The surface this nanobody covers on chloroplast outer envelope pore protein 21B, from Brassicaceae, is built mostly from strands, with loops and short helical stretches between them. It offers an exposed tryptophan and phenylalanine side by side, an acidic loop, and a patch where aspartates sit among arginines.

The target sequence: METSLRYATNSRSLKIHAKEKFPVNSKTRLQLHGELDTGAGVPSYFCAMIRHFFHEASTSLGVGLHYDKREKLRCLVRGKKKFPVITDEVVTFNIKGRCDFDQDFVQRNAKGAAEFDWNIWKFQKDQDVRLRIGYEMFEKVPYLQIRENNWTFNTNLKGKWNVRFDL

The starting nanobody: DVQLVESGGGLVQPGGSLRLSCAASESYFKYYLWAWYRQGPGEQRELVAVIRSKGTAIYADSVKGRFTISRDNAKNMVYLLMSNLRPEDTAVYYCNRRRDEPWGQGTQVTVSS

Here is the predicted structure of the unmutated complex.
Amino acid sequence: METSLRYATNSRSLKIHAKEKFPVNSKTRLQLHGELDTGAGVPSYFCAMIRHFFHEASTSLGVGLHYDKREKLRCLVRGKKKFPVITDEVVTFNIKGRCDFDQDFVQRNAKGAAEFDWNIWKFQKDQDVRLRIGYEMFEKVPYLQIRENNWTFNTNLKGKWNVRFDL
Amino acid sequence: DVQLVESGGGLVQPGGSLRLSCAASESYFKYYLWAWYRQGPGEQRELVAVIRSKGTAIYADSVKGRFTISRDNAKNMVYLLMSNLRPEDTAVYYCNRRRDEPWGQGTQVTVSS
């Protein structure tokens, strides 16, 4: 089980996130994840997703169900593809997308992004740093991520940010 | 995400040798670095060895001179040859590209007399 602590400007409360991955076969995984809002003491959401990996194309597609009290049950579809630009993941290019559908299968949300990752890994110090610069095409907003080992900071040019610490 | 299958672990006496294997399902395998990590009981996962796309290997100080990492780009395989094993090398061994990628099941190595 993978767990993390999360804080974001929109919630202003500490959240505990948990994720578990169950391999179905070499190319398919069941993912379960959810989040607890420590300020309110209630679950924020639960998500179950099946992801299929087209490893020879460095591509994944996922379908799943997302539940929370405000918007109830939603179906989601997402995909991601990674391109090595400079070897050893020094620079990579990623494209990703996601669509959410309500219980009547009407599309309620869509996201699409392209991003570059610049990675520095100092093996003797066991220090792993990532700088990510991306653009989300539906909201038309650039975003930035800085990761150092267990810490991840995300921000966009519209003043929203979040911090994650992987336990 | 990459699908990783580690194998080759087992029970061995101190001073013995084992060869670990990792099969990685990845079309860009030859363009990536690959690494071995290990995790002992109640401990955090630690980096053991790295092999870069050009074939350069880097080792943790605790295993330098005893372990050899290698890769086979034609077979999408990463290997760890462990020699002169000590009881403190007992751990579950994992391969991966980076620590924030999905992990495989790992392979148990136990060094005990």

Every structure and binding verdict here came from computation, not measurement. Residues are numbered sequentially along each chain, not by an antibody scheme. Each design was made from the best one so far, the current lead, and compared with it.

The first design, Y28I, replaced a CDR1 tyrosine that rested against the target's Ser58 and Pro84. The variant was predicted to bind far less tightly than the starting nanobody. No reliable pose emerged, but a short, branched isoleucine may be unable to cover the same surface as the ring.

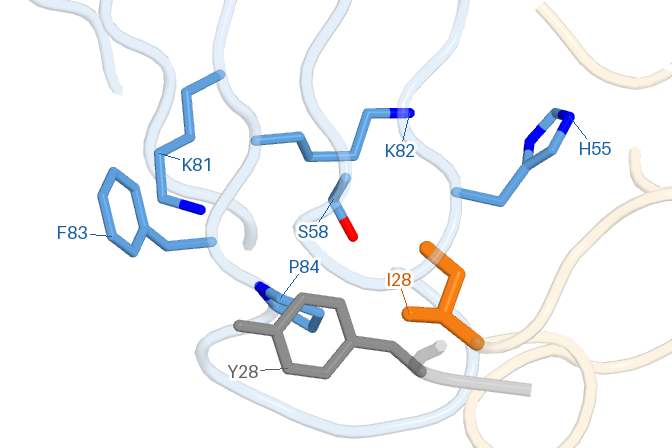
Y28I near target Ser58, Lys82 and Pro84, with the old side chain gray, the new one orange and target residues blue. Only one of the repeated predictions is pictured each time, with dashes for its possible hydrogen bonds; only those that persist from model to model count as bonds in the text.

E26Y/S27R changed two CDR1 residues: Glu26 hydrogen-bonded to target Ser58, and Ser27 to the backbone of target Glu56. Once both mutations were made, the modelled interaction was severely undermined. The nanobody could not be placed with confidence. Lost hydrogen bonds or added bulk at either position could be responsible.

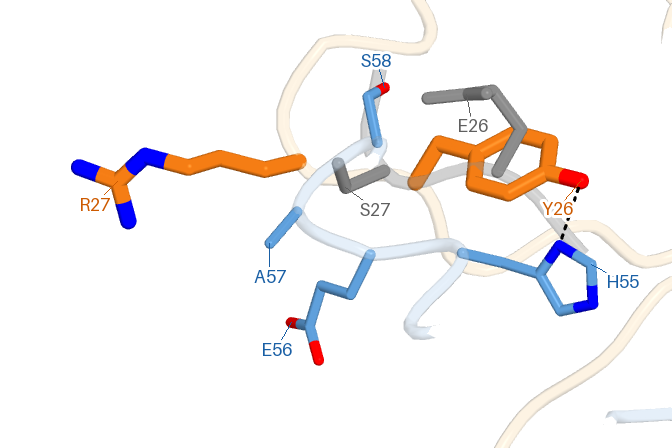
E26Y/S27R beside target His55, Glu56 and Ser58.

S53R/P102D altered CDR2's Ser53, hydrogen-bonded to target Asp88, and CDR3's Pro102, which lay against target Arg29. The predicted interface was far worse than the current lead's. With no trustworthy pose, the cause stayed open.

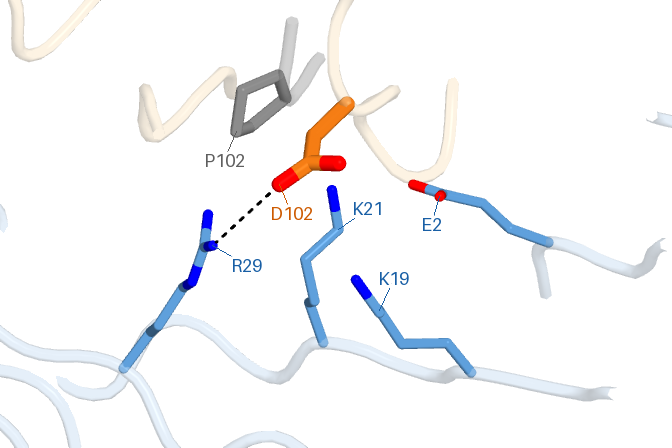
P102D with target Glu2, Lys19, Lys21 and Arg29.

Y28R returned to the tyrosine lying on target Ser58 and Pro84. The change was predicted to hurt binding badly. There was no dependable pose, though a positive charge near target Lys81 and Lys82 seems a poor substitute for an aromatic ring.

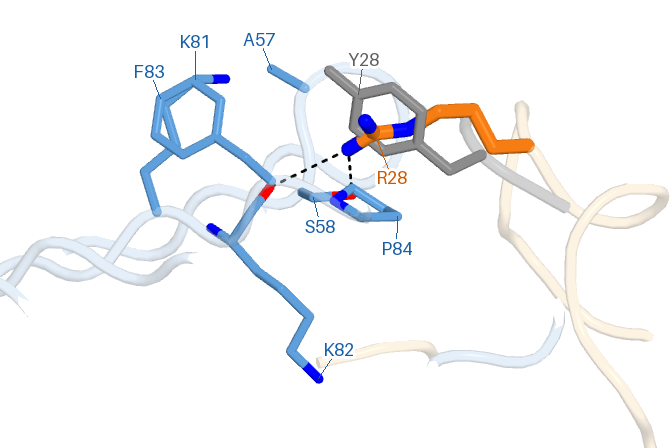
Y28R among target Ser58, Lys81, Lys82 and Pro84.

R52N/P102F replaced Arg52 in CDR2, which only grazed target Asp88 and Phe123, and the proline on target Arg29. Binding was expected to stay about level, and the current lead was kept. Phe102 reached target Ser26, Lys27, Phe53 and His55, but the binder's Ser25 and Tyr28 lost some packing, perhaps cancelling the gain.

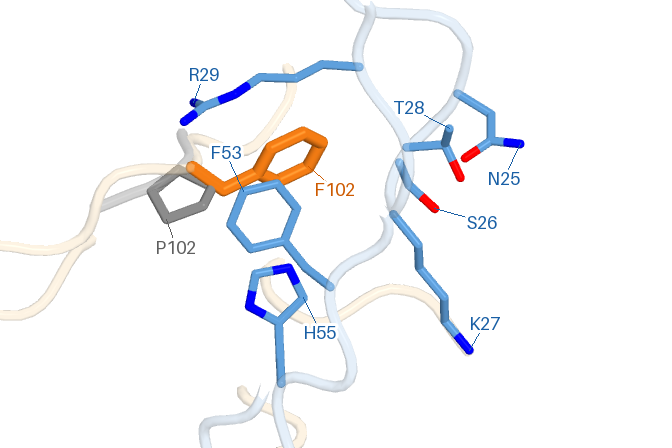
P102F near target Ser26, Phe53 and His55, with the old binder overlaid on the new pose.

A35S/D100H changed Ala35, at the fringe of target Trp121, and CDR3's Asp100, which formed salt bridges with target Arg130 and Arg147 but sat close to the negative target Asp128. The variant was predicted to bind more tightly and became the current lead. Ser35 remained peripheral, while His100 nestled against target Asp128, Arg147 and Asn149, hydrogen-bonding to Arg147 and the Asn149 backbone. Relief of charge repulsion is a plausible reason, although neither mutation was tried alone.

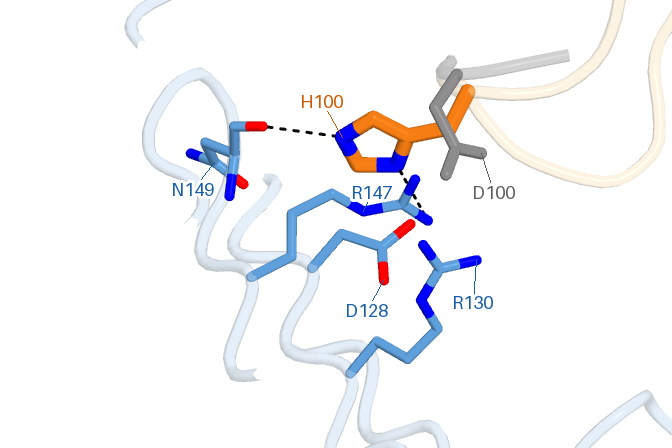
D100H among target Asp128, Arg130, Arg147 and Asn149.

R99Y removed a CDR3 arginine that made a salt bridge with target Asp126 and hydrogen bonds to its backbone and to target Asn149. The modelled complex was less tight than the current lead's. Tyr99 lay against target Glu89 and Asn119 and hydrogen-bonded to Asp128, while the binder's His100 lost its hold on target Arg147. The arginine probably helped position the loop.

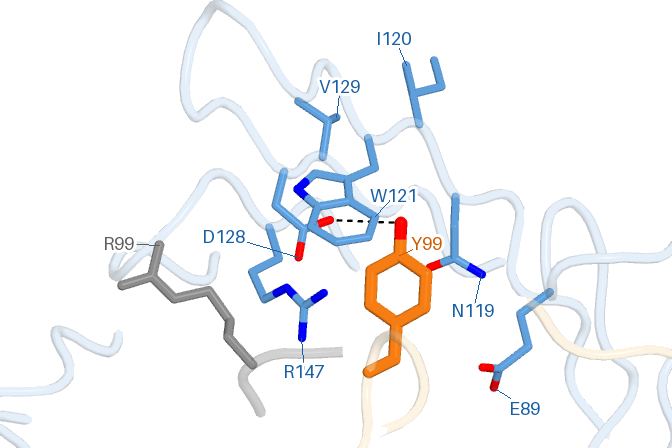
R99Y near target Glu89, Asn119 and Asp128, with the old binder overlaid on the new pose.

S27G stripped the side chain from a serine that touched target Glu56 and hydrogen-bonded to its backbone and to target Ser58. With this mutation, the predicted interaction was strengthened, and it was carried forward. Gly27 made a backbone-to-backbone hydrogen bond with target His55. Glycine's flexibility may let CDR1 settle more comfortably against this short helix.

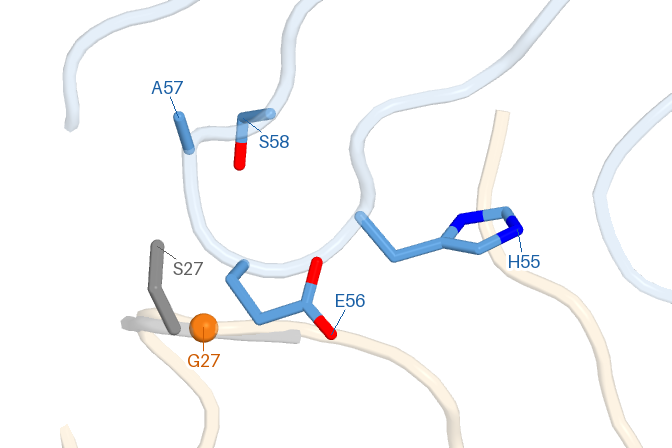
S27G beside target His55, Glu56 and Ser58.

L33E replaced a CDR1 leucine that contacted target Asp88, Trp121 and Phe123, its backbone hydrogen-bonded to Asp88. The computed interface was far worse than the current lead's. No convincing pose was found, possibly because the target's acidic loop repelled the new negative charge.

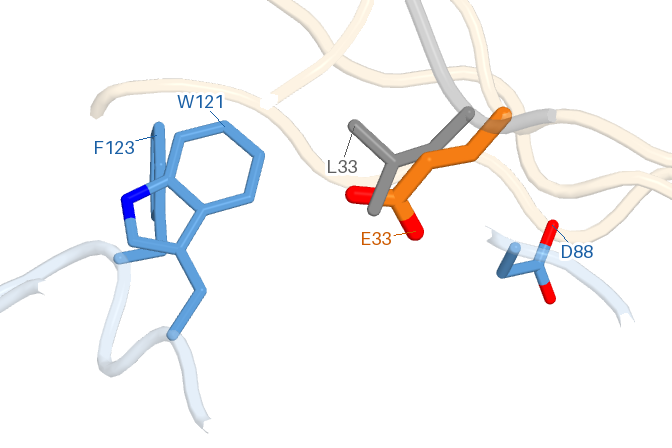
L33E with target Asp88, Trp121 and Phe123.

G27S/Y28F restored serine at the backbone contact with target His55 and took the hydroxyl off the ring lying on target Ser58 and Pro84. The pair was predicted to hurt binding greatly. Yet Phe28 kept that packing and Ser27 added hydrogen bonds, so the contacts do not explain the loss. Undoing the glycine probably accounted for part of it.

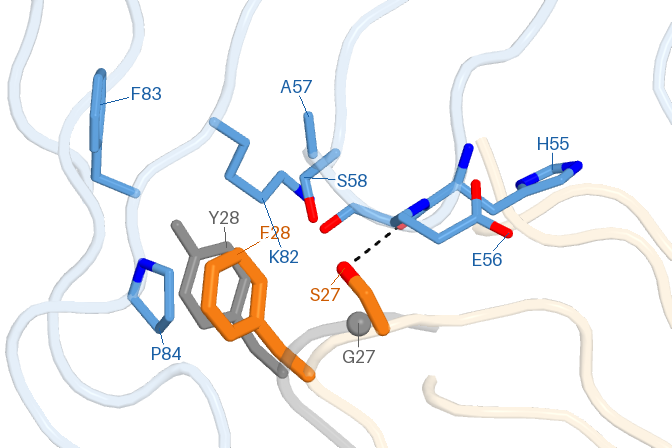
G27S/Y28F near target His55, Glu56, Ser58 and Pro84.

Y28D/H100F changed that same tyrosine and the histidine bonded to target Arg147 and Asn149. Binding was expected to fall sharply relative to the current lead. Asp28 hardly reached target Ser58 and Pro84, and Phe100 leaned on target Asp128, Arg130 and Arg147 without histidine's hydrogen bonds. Either loss could have mattered.

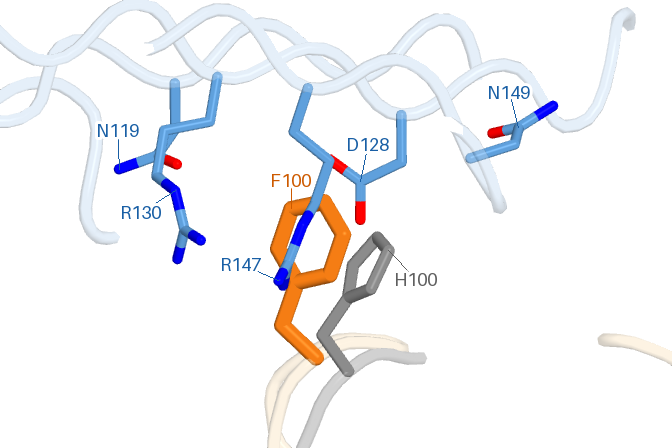
H100F among target Asp128, Arg130, Arg147 and Asn149.

H100R changed only the histidine seated against target Asp128, Arg147 and Asn149. By the prediction, this variant should bind far less tightly. Arg100 found a salt bridge with target Glu89 but lay close to target Arg130 and Arg147, and the binder's Glu101 lost its bridge to target Lys82. Aspartate and arginine each met a like charge here, suggesting that this mixed patch suits a neutral, polar residue.

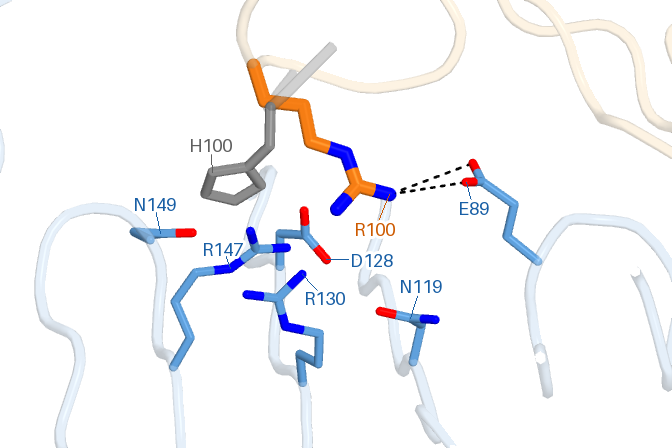
H100R with target Glu89, Asp128, Arg130 and Arg147.

L33Q revisited the leucine touching target Asp88, Trp121 and Phe123. The complex was predicted to be tighter, making this the current lead. Gln33 kept the Asp88 and Trp121 contacts and added a hydrogen bond to target Glu89, which also gained a salt bridge from the binder's Arg98. Glutamine is shaped like glutamate but is uncharged and donates hydrogen bonds, which probably explains their opposite outcomes beside an acidic loop.

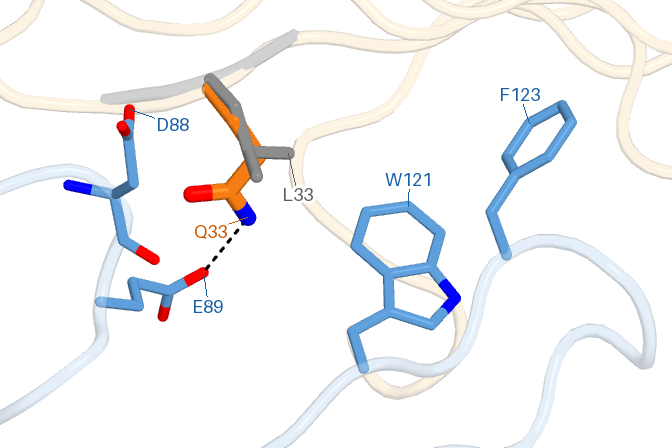
L33Q with target Asp88, Glu89, Trp121 and Phe123.

K54L/I58E altered two CDR2 residues: Lys54 had no consistent partner, and Ile58 leaned on target Phe123. The modelled interaction was roughly preserved, and the mutations were not kept. Leu54 likewise found no partner and Glu58 still touched Phe123, so these positions appear tolerant.

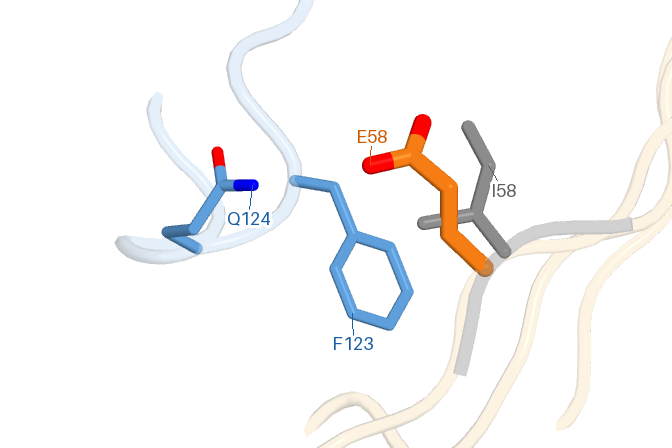
I58E beside target Phe123 and Gln124.

V50L/R99K made two conservative swaps, at CDR2's Val50 on target Trp121 and Phe123, and at the arginine engaging target Asp126, Asp128 and Asn149. The predicted interface was much worse than the current lead's. Leu50 kept both aromatic partners, while Lys99 kept the salt bridge and the Asn149 hydrogen bond but lost arginine's packing and its bond to the Asp126 backbone. The binder's Gln33 and Tyr37 also lost hydrogen bonds, hinting that one or both swaps disturbed the wider fit.

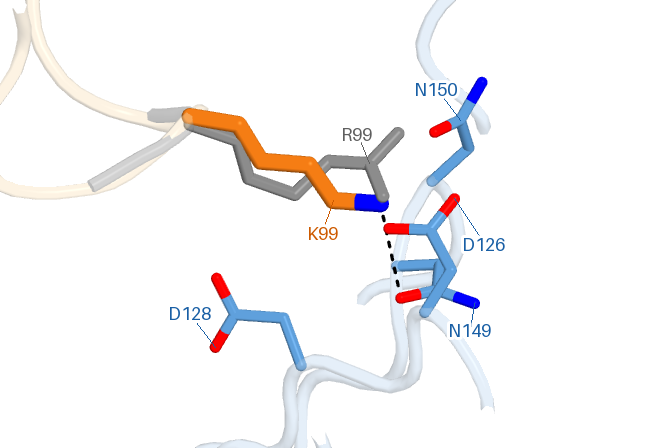
R99K near target Asp126, Asp128 and Asn149.

G27W/Y28F replaced the glycine bonded to target His55 and the tyrosine on target Ser58 and Pro84. The change was computed to damage binding heavily. Those contacts survived and Trp27 also touched target Glu56, leaving no obvious cause. Lost flexibility and the missing hydroxyl are both candidates.

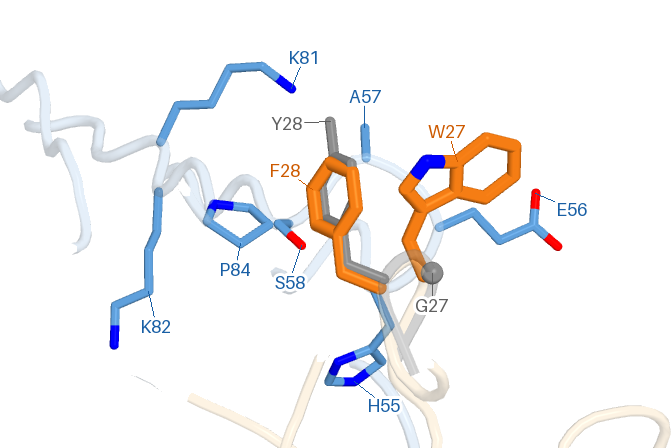
G27W/Y28F near target His55, Glu56, Ser58 and Pro84.

Y32K/Q33R changed CDR1's Tyr32, which lay across target Pro84 and Glu89, and the glutamine hydrogen-bonded to Glu89. Binding was expected to drop steeply. Lys32 formed a salt bridge with Glu89 but left Pro84, and Arg33 lacked glutamine's bond to Glu89. Extra positive charge apparently could not make up for lost packing and hydrogen bonding.

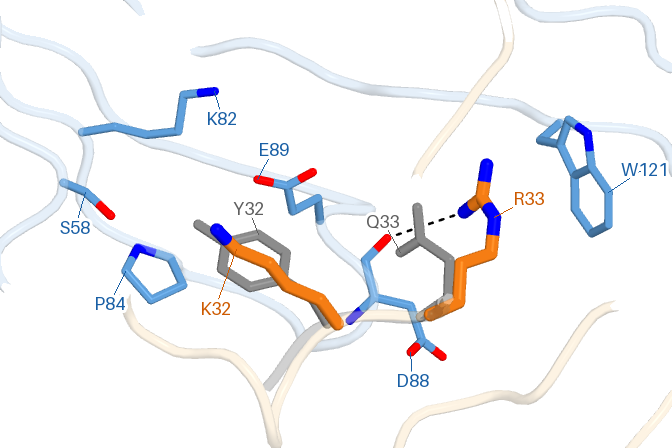
Y32K/Q33R with target Pro84, Asp88, Glu89 and Trp121.

E26T shortened the glutamate that hydrogen-bonded to target Ser58. The variant was predicted to bind less tightly than the current lead. Thr26 only brushed target His55, Glu56 and Ser58, probably being too short to keep the bond.

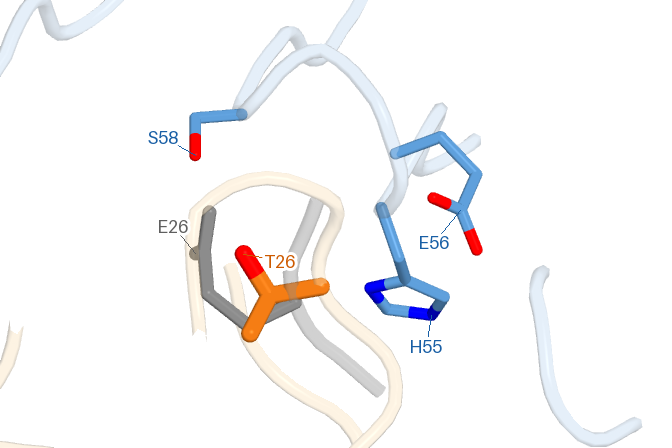
E26T beside target His55, Glu56 and Ser58.

The best design overall carried S27G/L33Q/A35S/D100H. Its interface was modelled with confidence, and it was predicted to bind far better than the starting nanobody.

Its sequence: DVQLVESGGGLVQPGGSLRLSCAASEGYFKYYQWSWYRQGPGEQRELVAVIRSKGTAIYADSVKGRFTISRDNAKNMVYLLMSNLRPEDTAVYYCNRRRHEPWGQGTQVTVSS

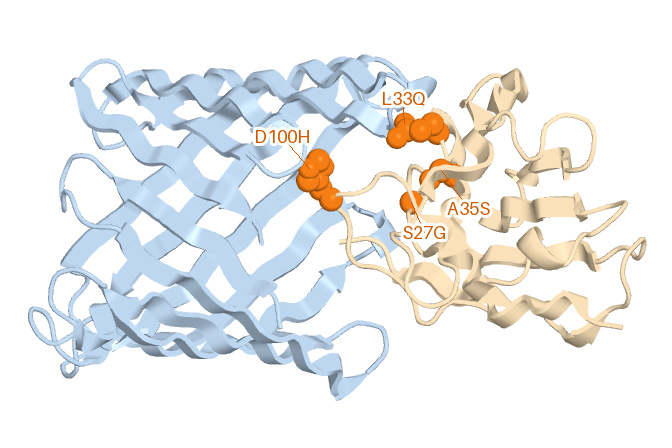
The final complex, with the target pale blue, the binder pale orange and side chains that differ from the start as orange spheres.

Against this target, the predictions favor a CDR1 that follows the surface closely: Glu26 reaching target Ser58, glycine at 27 beside target His55, tyrosines at 28 and 32 on target Pro84, and a neutral hydrogen-bond donor at 33 for the acidic loop. In CDR2, Val50 rests on the target's Trp121 and Phe123, and Ser53 bonds to target Asp88, though these two, like Tyr32, were never varied alone. In CDR3, the favored arrangement has Arg98 and Arg99 facing target Glu89, Asp126 and Asp128, with histidine at 100 where the target's charges mix.

The predictions argue against replacing Tyr28 or Arg99, shortening Glu26, or placing either charge at binder positions 33 and 100. A new salt bridge was no guarantee of tighter predicted binding when it cost packing or hydrogen bonds.